The target is dynein light chain roadblock-type 2-like, from Phlebotominae.

Target sequence: MGEVDQKELLLYIDECFTKILEKNDVLQVIAMDENYDPVRSTMHDRQINLDYTGLFGSLLMKARRAVRLMDANDTLLEIRVRTNKHETFITPDHHVTFITIQNPIDRI

Starting binder sequence: DDEEREIEFLLDEFESELRPRLSKSDDEDDDDKRTVRIHFVGNDGDLVFDYEVVDDDDDDDDDVTFTARFR

Every structure and binding change described here comes from a computer model that assesses predicted interfaces, and none has been measured.

## Variant 1

Q: Does the mutation I38M make the binder stick better to the target?

A: No, predicted binding stays roughly where it was. Position 38 lies on the binder's first strand, where isoleucine rests against target V81. The longer methionine keeps that contact and also reaches target L59, to no clear benefit. The starting design remains the current lead.

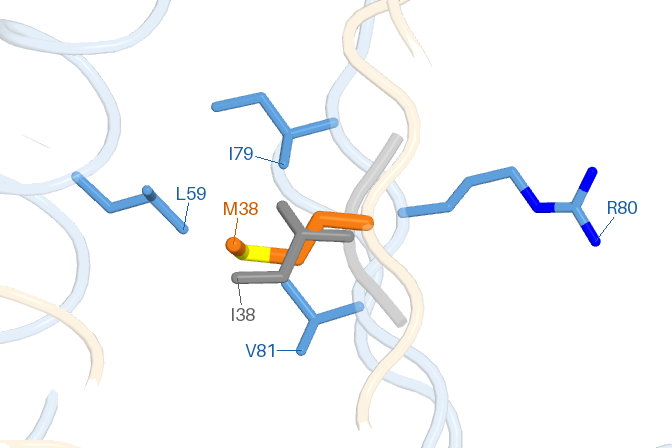
I38M beside target L59 and V81, with the old side chain in gray, the new one in orange and target residues in blue. Here and below, any dashes link polar atoms that lie close in one sampled model; the description keeps to bonds found in a majority of the models.

## Variant 2

Q: If I introduce H39T, V41I and D44K, does binding go down?

A: No, it is predicted to go up, and this becomes the current lead. Binder positions 39 and 41 keep their backbone hydrogen bonds to the target strand, at R80 and at L77 and E78 respectively. In the following loop, lysine replaces an aspartate that sat near acidic target D71 and D74, and it lies against target N73 and D74. Relief of charge repulsion is a plausible explanation, though no mutation is tested alone.

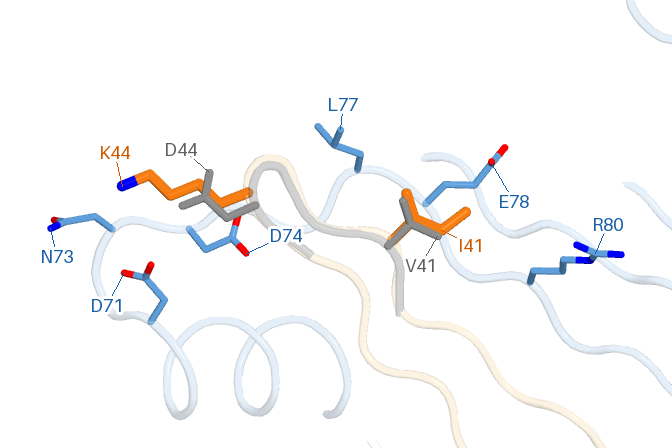
V41I and D44K with target D71, N73, D74, L77 and E78.

## Variant 3

Q: Would F40S be a step backward for this binder?

A: Yes, predicted binding worsens greatly, and the model cannot place the binder reliably. Binder F40 projects from the first strand into a hydrophobic patch of target L59, A63, A66 and I79. Small, polar serine probably leaves that space unfilled. The current lead keeps F40.

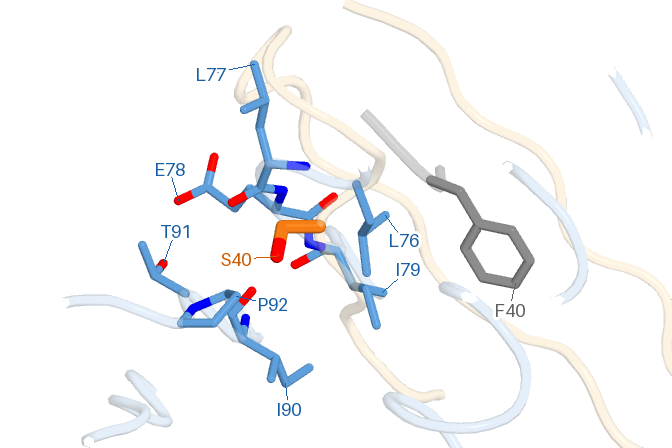
F40S laid onto the earlier design's pose, near target L76, L77 and I79.

## Variant 4

Q: Do I7Y, E17M and L18W together strengthen, weaken or preserve binding?

A: They preserve it, by the model's estimate, and are not kept. All lie in the binder's first helix. M17 now reaches target L55 and L59, and W18 spreads over target L55, F56 and V81. Y7, however, gives up isoleucine's contacts with target A66 and M70 and only grazes L69. Gains and losses may cancel.

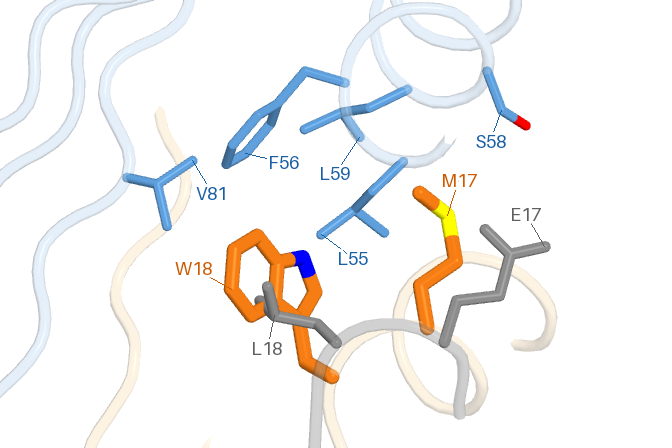
E17M and L18W with target L55, F56, L59 and V81.

## Variant 5

Q: Is combining E17R, I38V and F40I deleterious to binding?

A: Yes, it is predicted to be deleterious, so the current lead stands. No reliable bound arrangement emerges. Binder E17 only brushed the target, whereas I38 and F40 supplied hydrophobic contacts. Shrinking both strand residues may loosen the fit, but the arginine could also contribute.

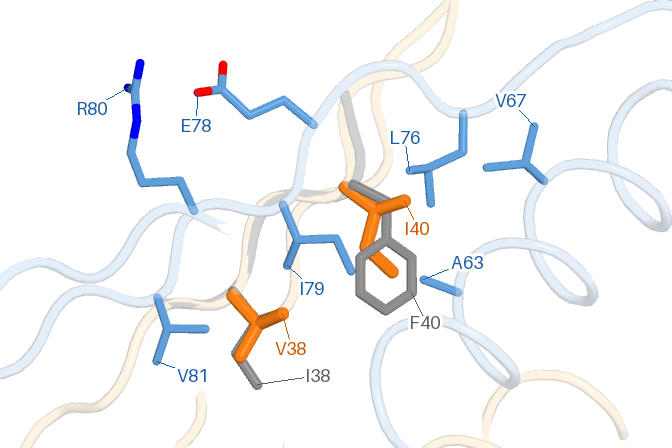
F40I and I38V with target A63, I79 and V81.

## Variant 6

Q: What is the expected binding outcome of V36M?

A: Probably unchanged binding. This binder strand residue already touches target T83, and methionine extends to target V81 as well. As at position 38, extra reach brings no evident reward, and the current lead keeps valine.

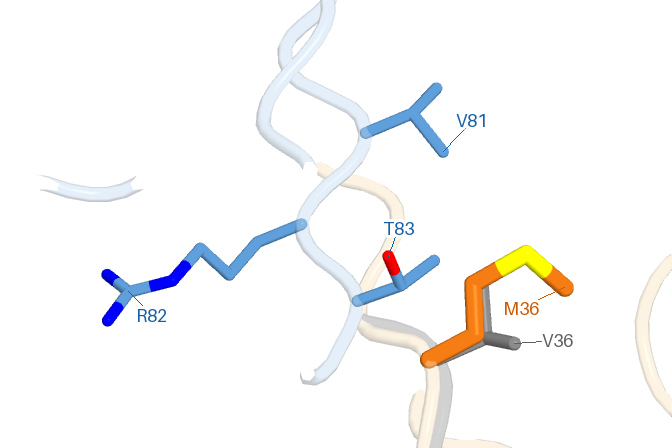
V36M with target V81 and T83.

## Variant 7

Q: Does E6A help the binder hold on to the target?

A: No, modelled binding stays about level, and the mutation is left behind. In the binder's first helix, E6 forms a salt bridge with target R65 and touches L69. Alanine loses both, suggesting that this charge pair contributes little overall.

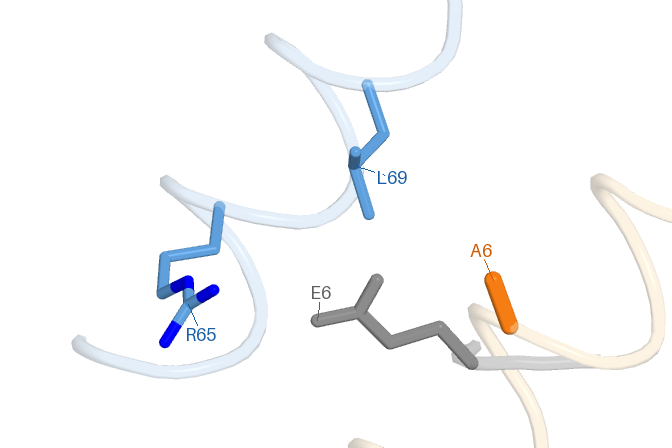
E6A with target R65 and L69.

## Variant 8

Q: If I introduce T39E, does binding drop?

A: No, it holds steady in the prediction. Glutamate retains the backbone hydrogen bond to target R80 and lies alongside that arginine, without forming a salt bridge. Binder D29 meanwhile loses its salt bridge to target K85. The current lead keeps T39.

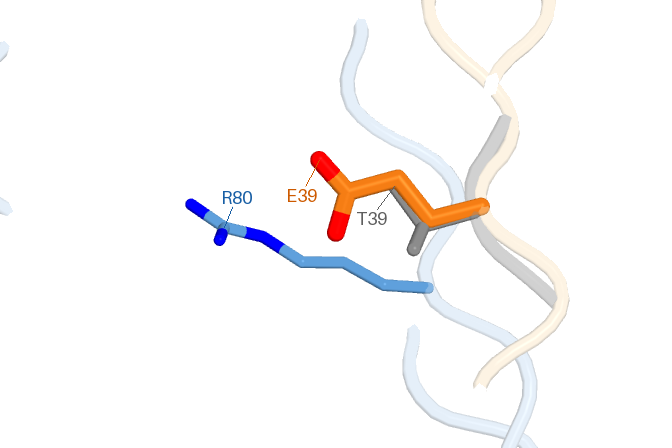
T39E with target R80.

## Variant 9

Q: Would E17A set the binder back?

A: No, the predicted result is more like standing still. Binder E17 only skims target L55 and S58, and alanine still skims L55, so there seems little to lose. The current lead is unchanged.

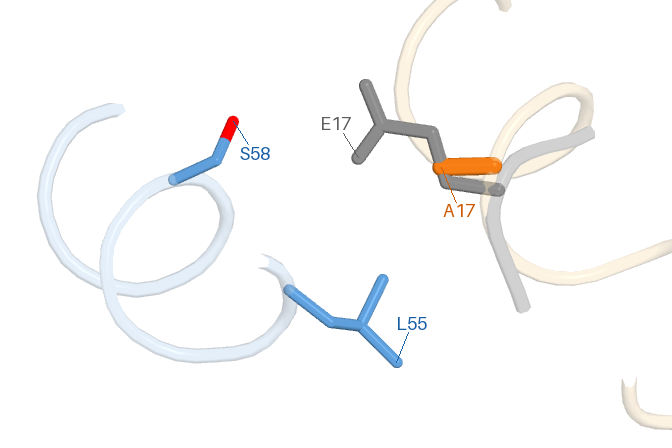
E17A with target L55 and S58.

## Variant 10

Q: What is the best estimate for L11M, D26E and G42S: stronger, weaker or similar binding?

A: Stronger, by the computed estimate, and all three are carried forward. At the end of the binder's first strand, glycine made only glancing contacts, while serine nestles against target V67 and hydrogen-bonds to D74. In the binder's helix, M11 just reaches target L59, and position 26 still has no stable partner. Serine is the likeliest contributor, although its effect is not isolated.

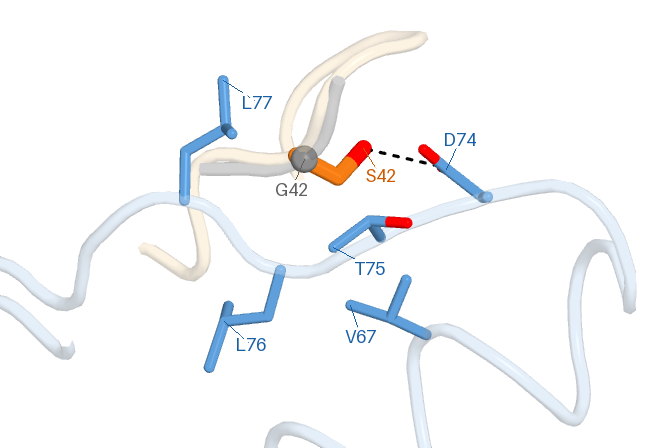
G42S with target V67 and D74.

## Variant 11

Q: Are L10I, R21V and S42D harmful to binding?

A: Yes, the model finds them strongly deleterious, and they are discarded. Binder D42 loses serine's hydrogen bond and its contact with target V67, and places a negative charge beside target D74. V21 largely withdraws from target L55, while I10 adds a contact with target A66. Charge repulsion is a reasonable suspect, though the helix mutations may share the blame.

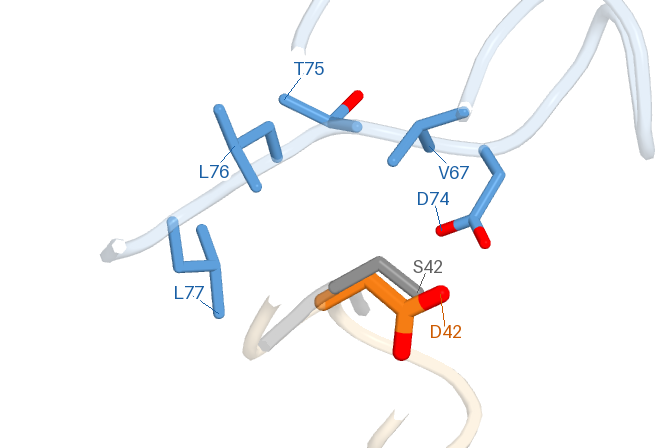
S42D with target V67 and D74.

## Variant 12

Q: What should I expect from M11W, R37Y and K44R?

A: Probably much diminished binding, according to the model, so the current lead stays. Binder W11 meets target L59 more fully, Y37 keeps its backbone bond to target R82 and adds side-chain contact, and R44 preserves the salt bridge that lysine now makes with target D71. Elsewhere, binder I7, E17 and I38 each lose a contact, but these changes do not clearly explain so large a fall.

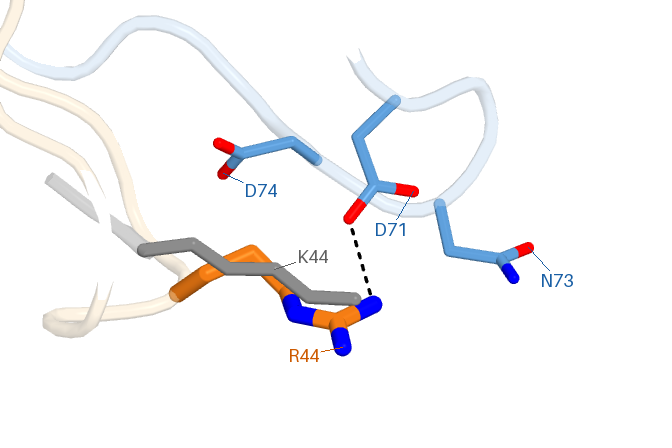
K44R with target D71, N73 and D74.

## Variant 13

Q: Do R21Y, F40N and I41V make the binder stick better?

A: No, they make predicted binding far worse, with no dependable placement on the target, and none is kept. Binder R21 touched target L55, and I41 touched target E78. Asparagine puts a polar group where F40 filled the hydrophobic patch, echoing F40S, though the other mutations may add to the loss.

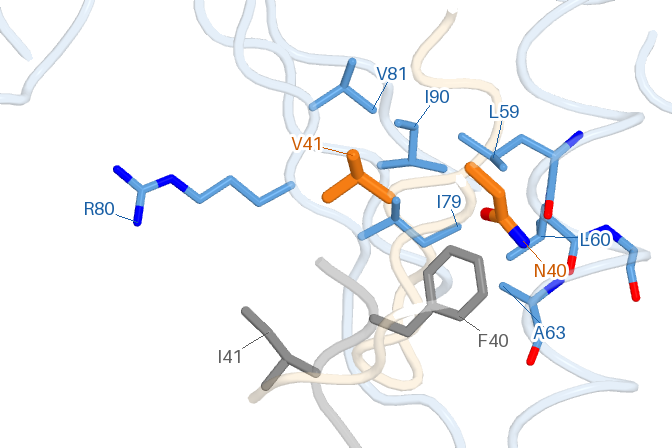
F40N and I41V laid onto the earlier design's pose, near target L59, A63 and I79.

## Variant 14

Q: With S25L, does binding go down?

A: No, computed binding goes up, giving a new current lead. Near the end of the binder's first helix, serine only grazed target K85. Leucine instead settles against target D51 and Y52, while binder L22 gains contacts with target L55 and T83. A larger nonpolar side chain appears to extend the interface here.

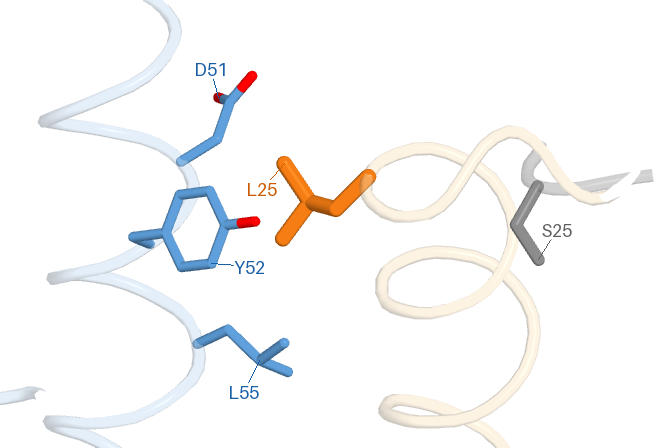
S25L with target D51, Y52 and L55, the old binder laid onto the new pose.

## Variant 15

Q: Would E4H, F40L and F70L be a step backward?

A: Yes, modelled binding worsens, and the current lead stands. Binder L40 keeps target A63 and I79 and adds L76, but loses L59 and A66. Binder H4 gives up a faint contact with target M70, which binder L70 still touches. Leucine may be too small to span the patch, though it is not tested alone.

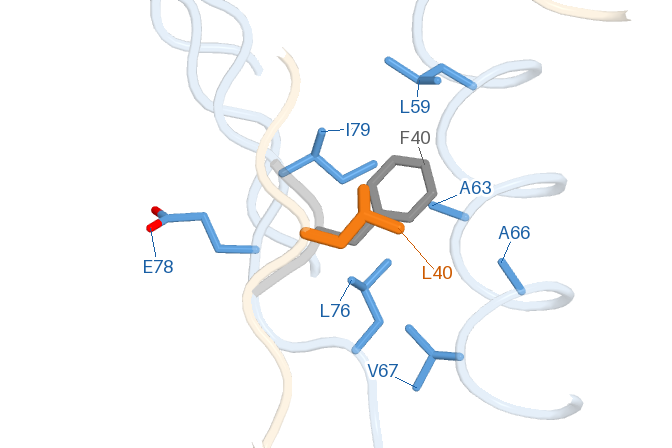
F40L with target L59, A63, A66, L76 and I79.

## Variant 16

Q: Does D32P strengthen, weaken or preserve binding?

A: It strengthens it greatly, by this prediction, and joins the current lead. Neither residue makes a lasting target contact from this binder loop. Binder L18 shifts from target L55 to S58 and L59, but the contacts hardly explain the gain. Proline may stiffen the loop before the first strand, or removing a charge from this acidic stretch may help.

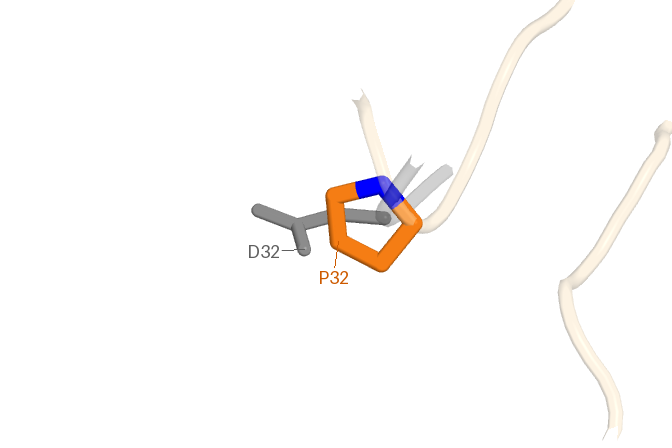
D32P, with no target residue close enough to be drawn.

## Variant 17

Q: Is T39E deleterious in the present lead?

A: Yes, severely so in the model, and T39 stays. Glutamate keeps the backbone bond and even forms a salt bridge with target R80. However, binder I7, L10 and F14 lose their respective contacts with target L69, R65 and L59, while other contacts appear. The cause is unclear, but the same mutation was neutral earlier, so its effect seems to depend on the surrounding sequence.

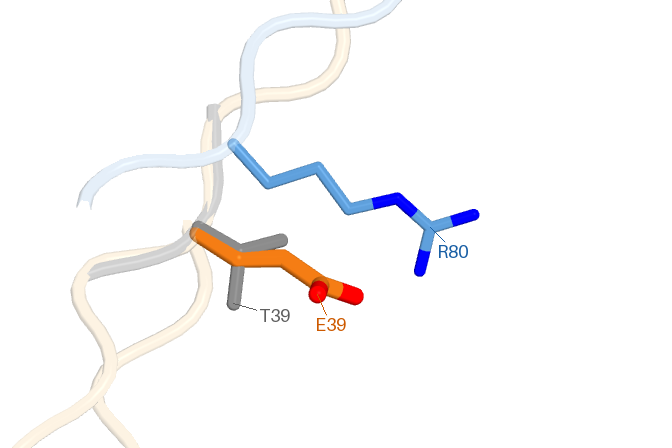
T39E with target R80.

## Variant 18

Q: What is the expected outcome of E3R, E28I and G45E?

A: Probably far weaker binding, and the current lead is retained. Binder R3 adds target M70, and I28, in a loop, sits more closely against target T83 and K85. Binder E45 brings a negative charge near target D74, while I7 loses target A66 and L69. Repulsion, lost glycine flexibility or a displaced helix could each contribute.

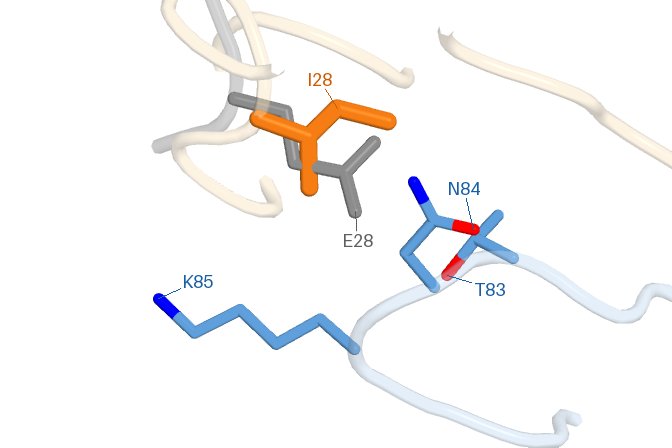
E28I with target T83, N84 and K85.

## What the target wants

The best design is variant 16, predicted to bind far better than the start. It carries L11M, S25L, D26E, D32P, H39T, V41I, G42S and D44K.

Final binder sequence: DDEEREIEFLMDEFESELRPRLSKLEDEDDDPKRTVRITFISNKGDLVFDYEVVDDDDDDDDDVTFTARFR

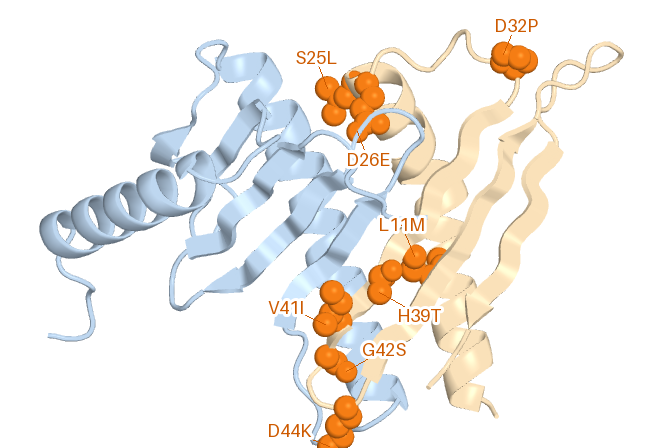
The final complex, with the target in pale blue, the binder in pale orange and side chains that differ from the start as orange spheres.

The predictions favor a binder strand whose positions 37, 39 and 41 form backbone hydrogen bonds with target R82, R80, E78 and L77. Phenylalanine at binder position 40 fills the adjoining hydrophobic patch, and every variant replacing it fares worse. Along the binder's helix, nonpolar I7, F14, L18 and L22 cover target surface from M70 to L55, and L25 extends this to Y52.

Near acidic target D71 and D74, the favored designs have a small hydrogen-bonding serine at 42 and lysine at 44, though both arrived with other mutations. Proline is favored at 32, away from the interface.

The predictions argue against smaller or polar residues at 40, glutamate at 39 in the final design and, less certainly, acidic residues near target D74. Extra contacts or salt bridges alone do not reliably improve modelled binding.